Scientist: The target is dihydrofolate reductase type 6 from Proteus mirabilis. What is the binding site like?

Colleague: It is a largely hydrophobic surface where a helix meets a beta sheet, bordered by loops and polar side chains. All structures and outcomes here are computed rather than measured, and real binding may differ.

Scientist: The target sequence is: MKISLMAAVSENGVIGSGLDIPWHVQGEQLLFKAMTYNQWLLVGRKTFDSMGKLPNRKYAVVTRSKIISNDPDVVYFASVESALAYLNNATAHIFVSGGGEIYKALIDQADVIHLSVIHKHISGDVFFPPVPQGFKQTFEQSFSSNIDYTYQIWAKG

The starting minibinder, 75 residues long, is: MSEEEKEEKKKKRKELRKLYKEQIEELIKDTKEEGIDPKKYVELFLEAQEYSVDDKILKEEIREQMEKVKELIAQ

The two are predicted to dock like this:
Amino acid sequence: MKISLMAAVSENGVIGSGLDIPWHVQGEQLLFKAMTYNQWLLVGRKTFDSMGKLPNRKYAVVTRSKIISNDPDVVYFASVESALAYLNNATAHIFVSGGGEIYKALIDQADVIHLSVIHKHISGDVFFPPVPQGFKQTFEQSFSSNIDYTYQIWAKG
Amino acid sequence: MSEEEKEEKKKKRKELRKLYKEQIEELIKDTKEEGIDPKKYVELFLEAQEYSVDDKILKEEIREQMEKVKELIAQ
């Protein structure tokens, strides 16, 4: 199973402040929406609640709460490990969508990392983990917006 | 590879091409709603999908589509 991380990060590594995303960048989510269409997302409960459910996706939501879903497109798991065990039999590819604890748990297992680097220093308390040794940046493309950003692709060789 | 394996891979590629078409259509729709030129995002999408694909034939098709998009932009 291929594991892709997708995140938006500030220049100083911030991905959130409490439960909030601390910026609005026009156009930044467009590739995320296109890439995840009819795909599986692996996400923490807090991020899932904040993001909201988009149509035409399936969600593996990690939470310590005992929840039984009535939605066939949303499945809850007590741990990342149990979610991965299920997903290995369900799909060939997953997109890890956060939050910080989920990125930390999976970054060493990731095959590809997609980063939107927001050209701003932002105060926050949730950080994207350091990109591991073994990854190389293989592509980037810069965008002008209300806040400029650079989309990066990092591949593990 | 057996003929059965070749036919199964051919069916899977057809399904993936349909998926990519739907994903590009979603991308174009979203760019129009935001008033953004889709060309740069379509190029980025095709580049990003090469990292999602392990099938050699499908990778080559993605590369060919990227070249066609580059030619259309140059016009």

How do they fit together?

Colleague: Binder helix 1 lies along target Leu30, Ala34 and Tyr37. Helix 2 covers target Leu31 and Met35 and sheet residues including Phe139 and Phe143. The loop after it reaches target Lys2.

Scientist: The first candidate is Tyr41→Gly + Ser52→Thr, in helix 2. Tyr41 touches target Leu30 and Phe143 and hydrogen-bonds to Tyr149 and the Gly27 backbone. Ser52 grazes target Lys2, Met35 and His93. Is the pair tolerated without loss of affinity?

Colleague: No, predicted affinity falls sharply, so the start remains the working design. Gly41 has no stable contact, while Thr52 meets target Ile153 and bonds to Lys2 through its backbone. Replacing an aromatic anchor with helix-weakening glycine is the likely cause, though the mutations are not separated.

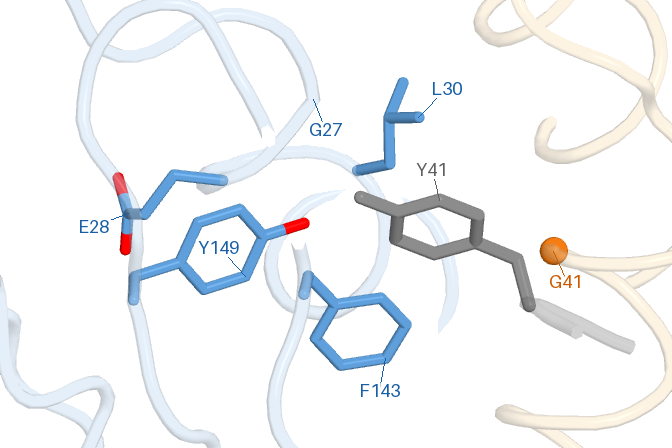
Tyr41→Gly, with the old side chain gray, the new residue orange, and target residues including Gly27, Leu30, Phe143 and Tyr149 blue. Only one of the repeated predictions is pictured each time, with dashes for its possible hydrogen bonds; the discussion ignores those that don't recur across predictions.

Scientist: Also in helix 2, Glu43 brushes target Gln141, and Phe45 rests on target Leu31, Ala34 and Met35. Is Glu43→Leu + Phe45→Leu bad news for binding?

Colleague: No, the prediction is good news, and both enter the working design. Leu43 has no consistent partner here, Leu45 keeps target Ala34 and Met35, and binder Tyr41 now reaches target Leu31. Leucine may fit against the target helix more easily than a bulky ring, but neither mutation can be credited alone.

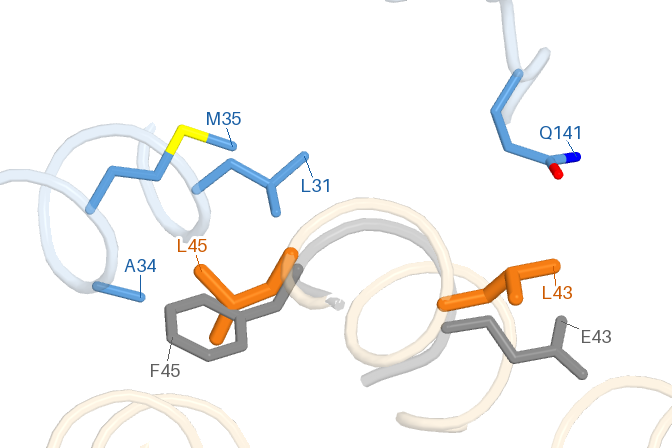
Glu43→Leu + Phe45→Leu, with target Leu31, Ala34, Met35 and Gln141.

Scientist: Binder Asp30, in helix 1, lies against target Leu30. Is binding better after Asp30→Asn, or not?

Colleague: Better, yes, as modelled, and Asn30 is carried forward. It only skims target Leu30 and Lys33, while binder Thr31 gains contact with that leucine and binder Leu45 replaces Tyr41 against target Leu31. These small shifts do not clearly explain the gain.

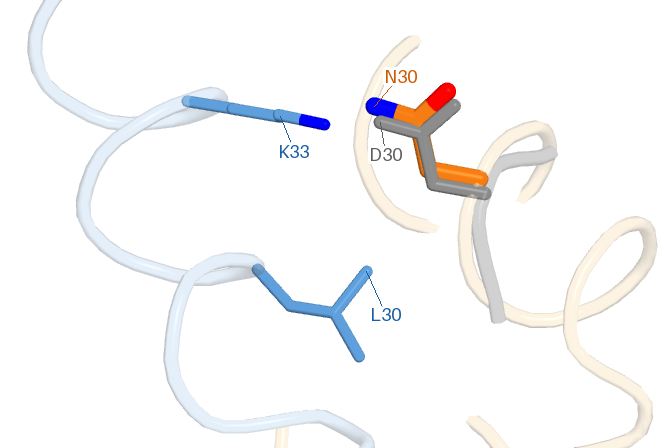
Asp30→Asn, with target Leu30 and Lys33.

Scientist: Gln49, in binder helix 2, just reaches target Met35. Is Gln49→Asp tolerated without loss of affinity?

Colleague: No, computed affinity is lost, and Gln49 stays. Aspartate finds no lasting partner, and binder Thr31 and Leu45 lose target Leu30 and Leu31, respectively. A short, charged side chain probably suits neither the helix nor the hydrophobic surroundings.

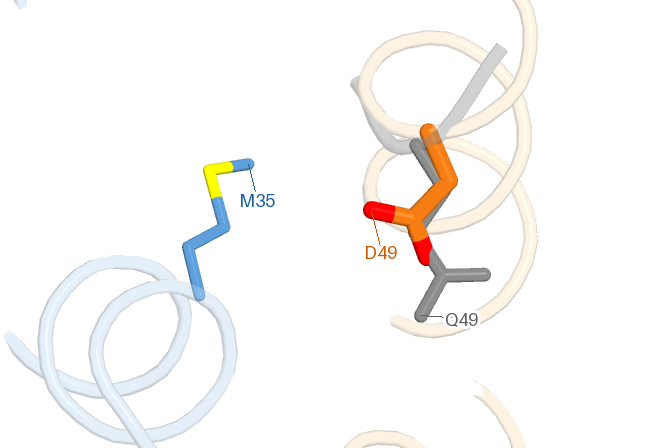
Gln49→Asp, with target Met35.

Scientist: Val53, in the binder loop, makes only glancing contact with target Lys2. Is Val53→Tyr bad news?

Colleague: Yes, very bad news for predicted binding, so Val53 is kept. The binder can no longer be placed reliably, which leaves no trustworthy contacts to explain why. The loop may lack room for a large ring.

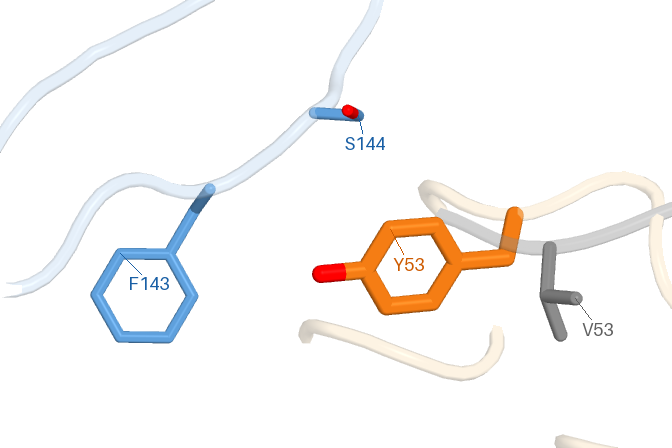
Val53→Tyr, with the old binder laid onto the new pose and target Phe143 and Ser144 drawn.

Scientist: Its loop neighbor Asp54 forms a salt bridge with target Lys2. Does Asp54→Tyr make binding better, or not?

Colleague: It is predicted to be worse, and Asp54 remains. Tyrosine lies against target Met1, Lys2 and Ala92 and hydrogen-bonds to the backbones of the latter two. Those added contacts apparently do not make up for the lost charge pair.

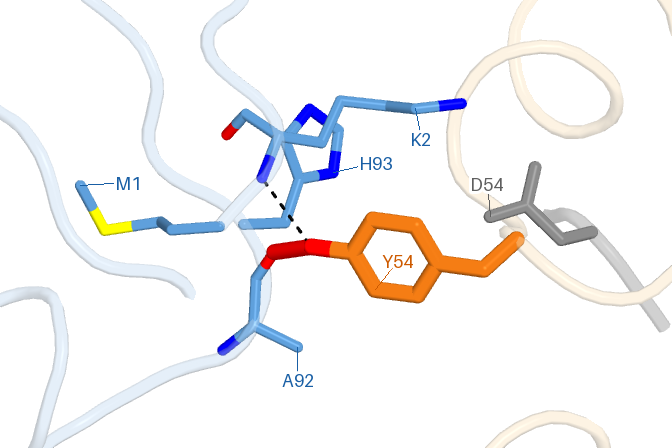
Asp54→Tyr, with target Met1, Lys2, Ala92 and His93.

Scientist: Gln23, in binder helix 1, nestles against target Ala34, Met35 and Tyr37, hydrogen-bonding to the Met35 and Tyr37 backbones. Can Gln23→Val be tolerated without losing affinity?

Colleague: No, the expected loss is large, and the working design keeps glutamine. Valine still touches target Ala34 and Tyr37, but its side chain cannot hydrogen-bond, and binder Glu22 also loses its bond to target Asn38. This stretch of target backbone seems to need a polar partner with some reach.

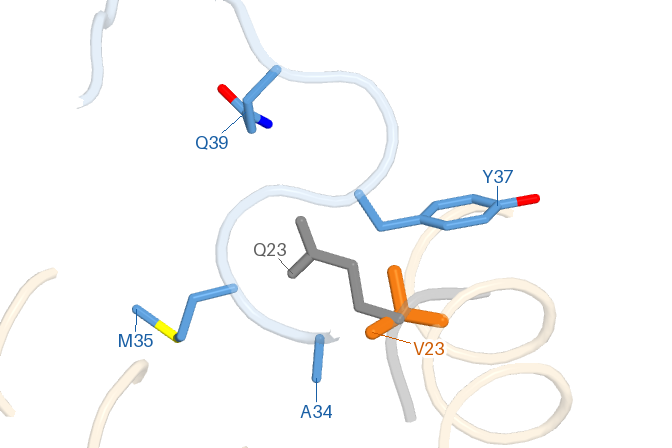
Gln23→Val, with target Ala34, Met35, Tyr37 and Gln39.

Scientist: Glu47, in binder helix 2, leans on target Phe139. Is Glu47→Ala bad news for binding?

Colleague: Neither good nor bad in the prediction, so Glu47 stays. Alanine still meets target Phe139, as does binder Leu43 in this candidate. That suggests the contact relies on carbon atoms near the backbone and has little need of the carboxylate.

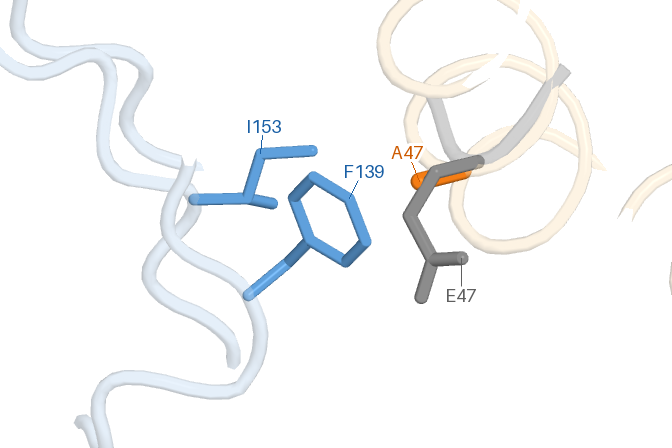
Glu47→Ala, with target Phe139 and Ile153.

Scientist: Back in helix 1, binder Gln23 holds the backbone of target Met35 and Tyr37, and binder Glu26 lies against that tyrosine. Is binding better after Gln23→Asn + Glu26→Leu, or not?

Colleague: No, modelled binding is worse, and neither is kept. Leu26 preserves the contact with target Tyr37, but Asn23 touches and bonds only to target Ala34. Binder Glu22 also loses target Tyr37 and Asn38. The shorter amide may be responsible, though this pair alone cannot establish that.

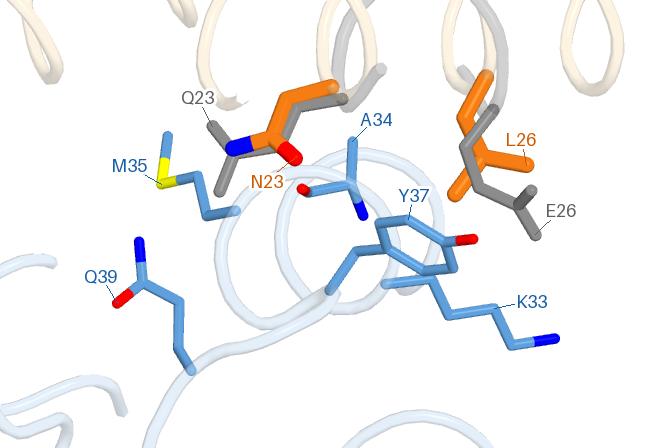
Gln23→Asn + Glu26→Leu, with target residues including Ala34, Met35 and Tyr37.

Scientist: In helix 2, binder Lys40 lightly contacts target Gln141, Ser142 and Phe143, and binder Ser52 skims target Lys2, Met35 and His93. Is Lys40→His + Ser52→Glu tolerated without loss of affinity?

Colleague: Yes, with predicted affinity about unchanged, and the working design stays as it is. His40 remains peripheral. Glu52 forms a salt bridge with target Lys2, hydrogen-bonds to Ser4, His93 and His114, and touches Val112. The cost of stripping water from a carboxylate, or contacts lost at target Gln26 and Ala155, may offset this. The mutations could also mask each other.

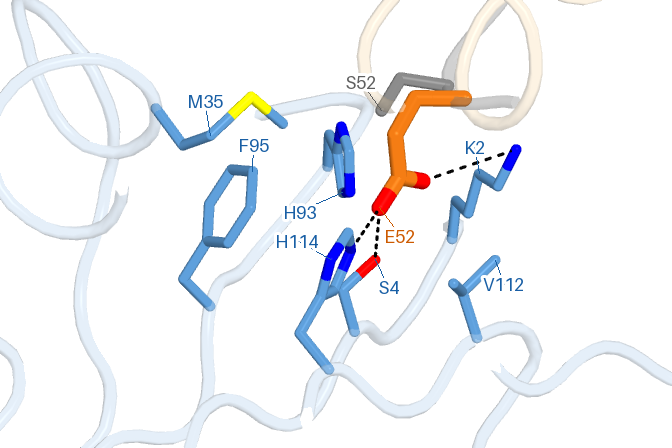
Ser52→Glu, with target residues including Lys2, Ser4, His93, Val112 and His114.

Scientist: Binder Tyr51, late in helix 2, covers target Thr138, Ile153 and Ala155. It hydrogen-bonds to that threonine and, through its backbone, to target Lys2. Is Tyr51→Val bad news?

Colleague: No, it is good news for computed binding, and Val51 joins the working design. Its only steady partner is target Val112. A compact hydrophobic group may let the helix sit more comfortably on the sheet, although the contacts alone do not account for the improvement.

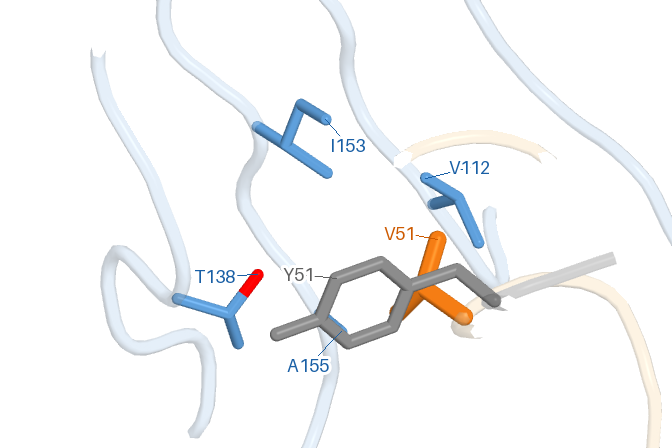
Tyr51→Val, with target Val112, Thr138, Ile153 and Ala155.

Scientist: Binder Leu45 now sits among target Leu31, Ala34 and Met35. Is binding better with Leu45→Lys, or not?

Colleague: It is expected to be worse, so Leu45 stays. Lysine reaches the same residues, and helix 1 even gains hydrogen bonds. The likely penalty is bringing a charge into a hydrophobic patch with nothing to balance it.

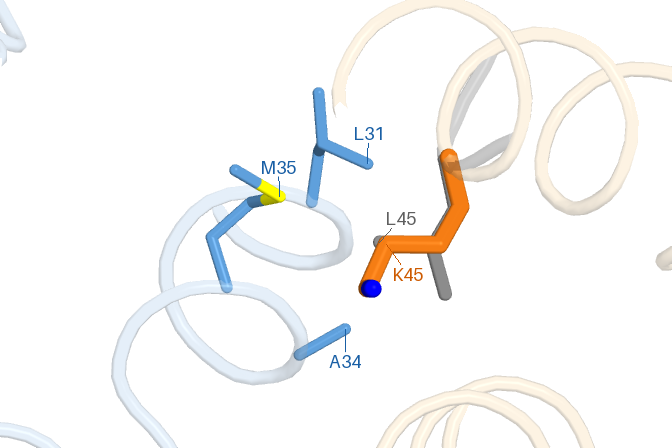
Leu45→Lys, with target Leu31, Ala34 and Met35.

Scientist: Binder Asn30 is in only faint contact with target Leu30 and Lys33. Is the reversal, Asn30→Asp, tolerated without loss of affinity?

Colleague: Yes, modelled affinity is about the same, and Asn30 is retained. Aspartate now forms a salt bridge with target Lys33, while binder Thr31 loses target Leu30. These may cancel, and asparagine's earlier advantage seems to depend on the rest of the design.

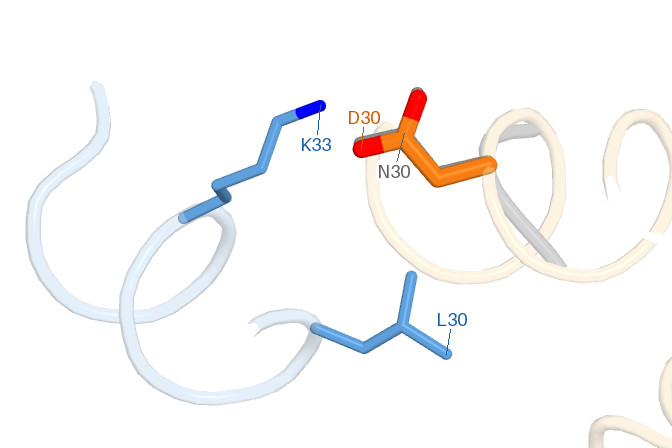
Asn30→Asp, with target Leu30 and Lys33.

Scientist: Lys14, in binder helix 1, has no regular contact with the target. Is Lys14→Asp bad news?

Colleague: No, the prediction is neither good nor bad, and Lys14 stays. Aspartate finds no partner either, so the position is probably too remote for the charge reversal to matter.

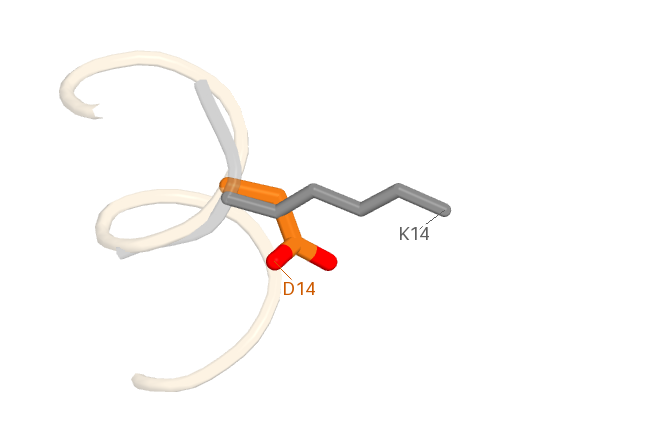
Lys14→Asp, with no target residue close enough to be drawn.

Scientist: Binder Gln23 still touches target Ala34 and bonds to the Met35 and Tyr37 backbones. Is binding better after Gln23→Asn alone, or not?

Colleague: No, predicted binding is worse, and Gln23 remains. Asparagine bonds to the backbones of target Ala34 and Tyr37, but rests only on Ala34 and loses Met35. Together with the valine result, this suggests that both glutamine's amide and its length matter.

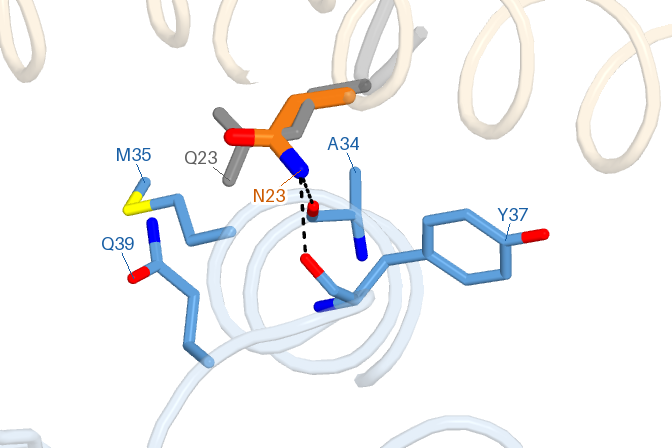
Gln23→Asn, with target Ala34, Met35, Tyr37 and Gln39.

Scientist: Which design ranks best overall?

Colleague: The one carrying Asp30→Asn + Glu43→Leu + Phe45→Leu + Tyr51→Val. It is predicted to bind far better than the start, with a confidently modelled interface. Its sequence is: MSEEEKEEKKKKRKELRKLYKEQIEELIKNTKEEGIDPKKYVLLLLEAQEVSVDDKILKEEIREQMEKVKELIAQ

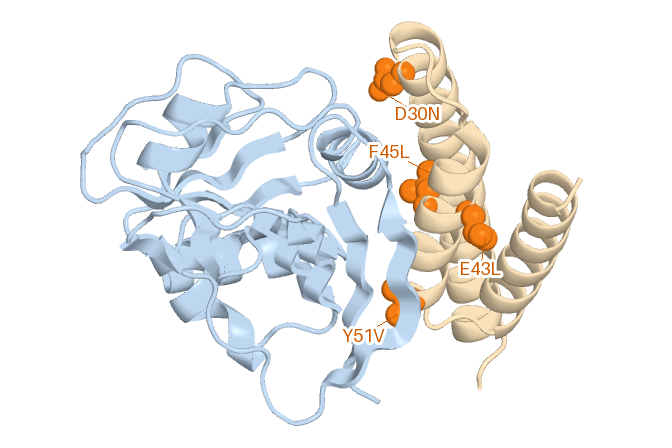
The whole final complex, with the target pale blue, the binder pale orange, and side chains that differ from the start as orange spheres.

Scientist: What does this target want from a binder?

Colleague: The predictions favor a hydrophobic face on helix 2. Binder Leu44, never varied, spans target Leu31 and the sheet, while binder Leu45 and Ala48 cover target Met35. Binder Leu43, introduced together with Leu45, ends up beside target Phe139. At binder position 51, compact valine is preferred to tyrosine.

Around that face, they favor binder Gln23 for reaching the target backbone and Asp54 for pairing with target Lys2. Binder Tyr41 probably matters for both its ring and its hydroxyl. Binder positions 14 and 47 accept the changes tried, as do 40 and 52 in the histidine and glutamate pairing, and position 30 depends on context.

They disfavor a shorter side chain at binder position 23, lysine at 45, aspartate at 49, tyrosine at 53 or 54, and probably glycine at 41. Extra contacts alone are a poor guide to predicted binding here, and matching each side chain's size and polarity to its surroundings appears to count for more.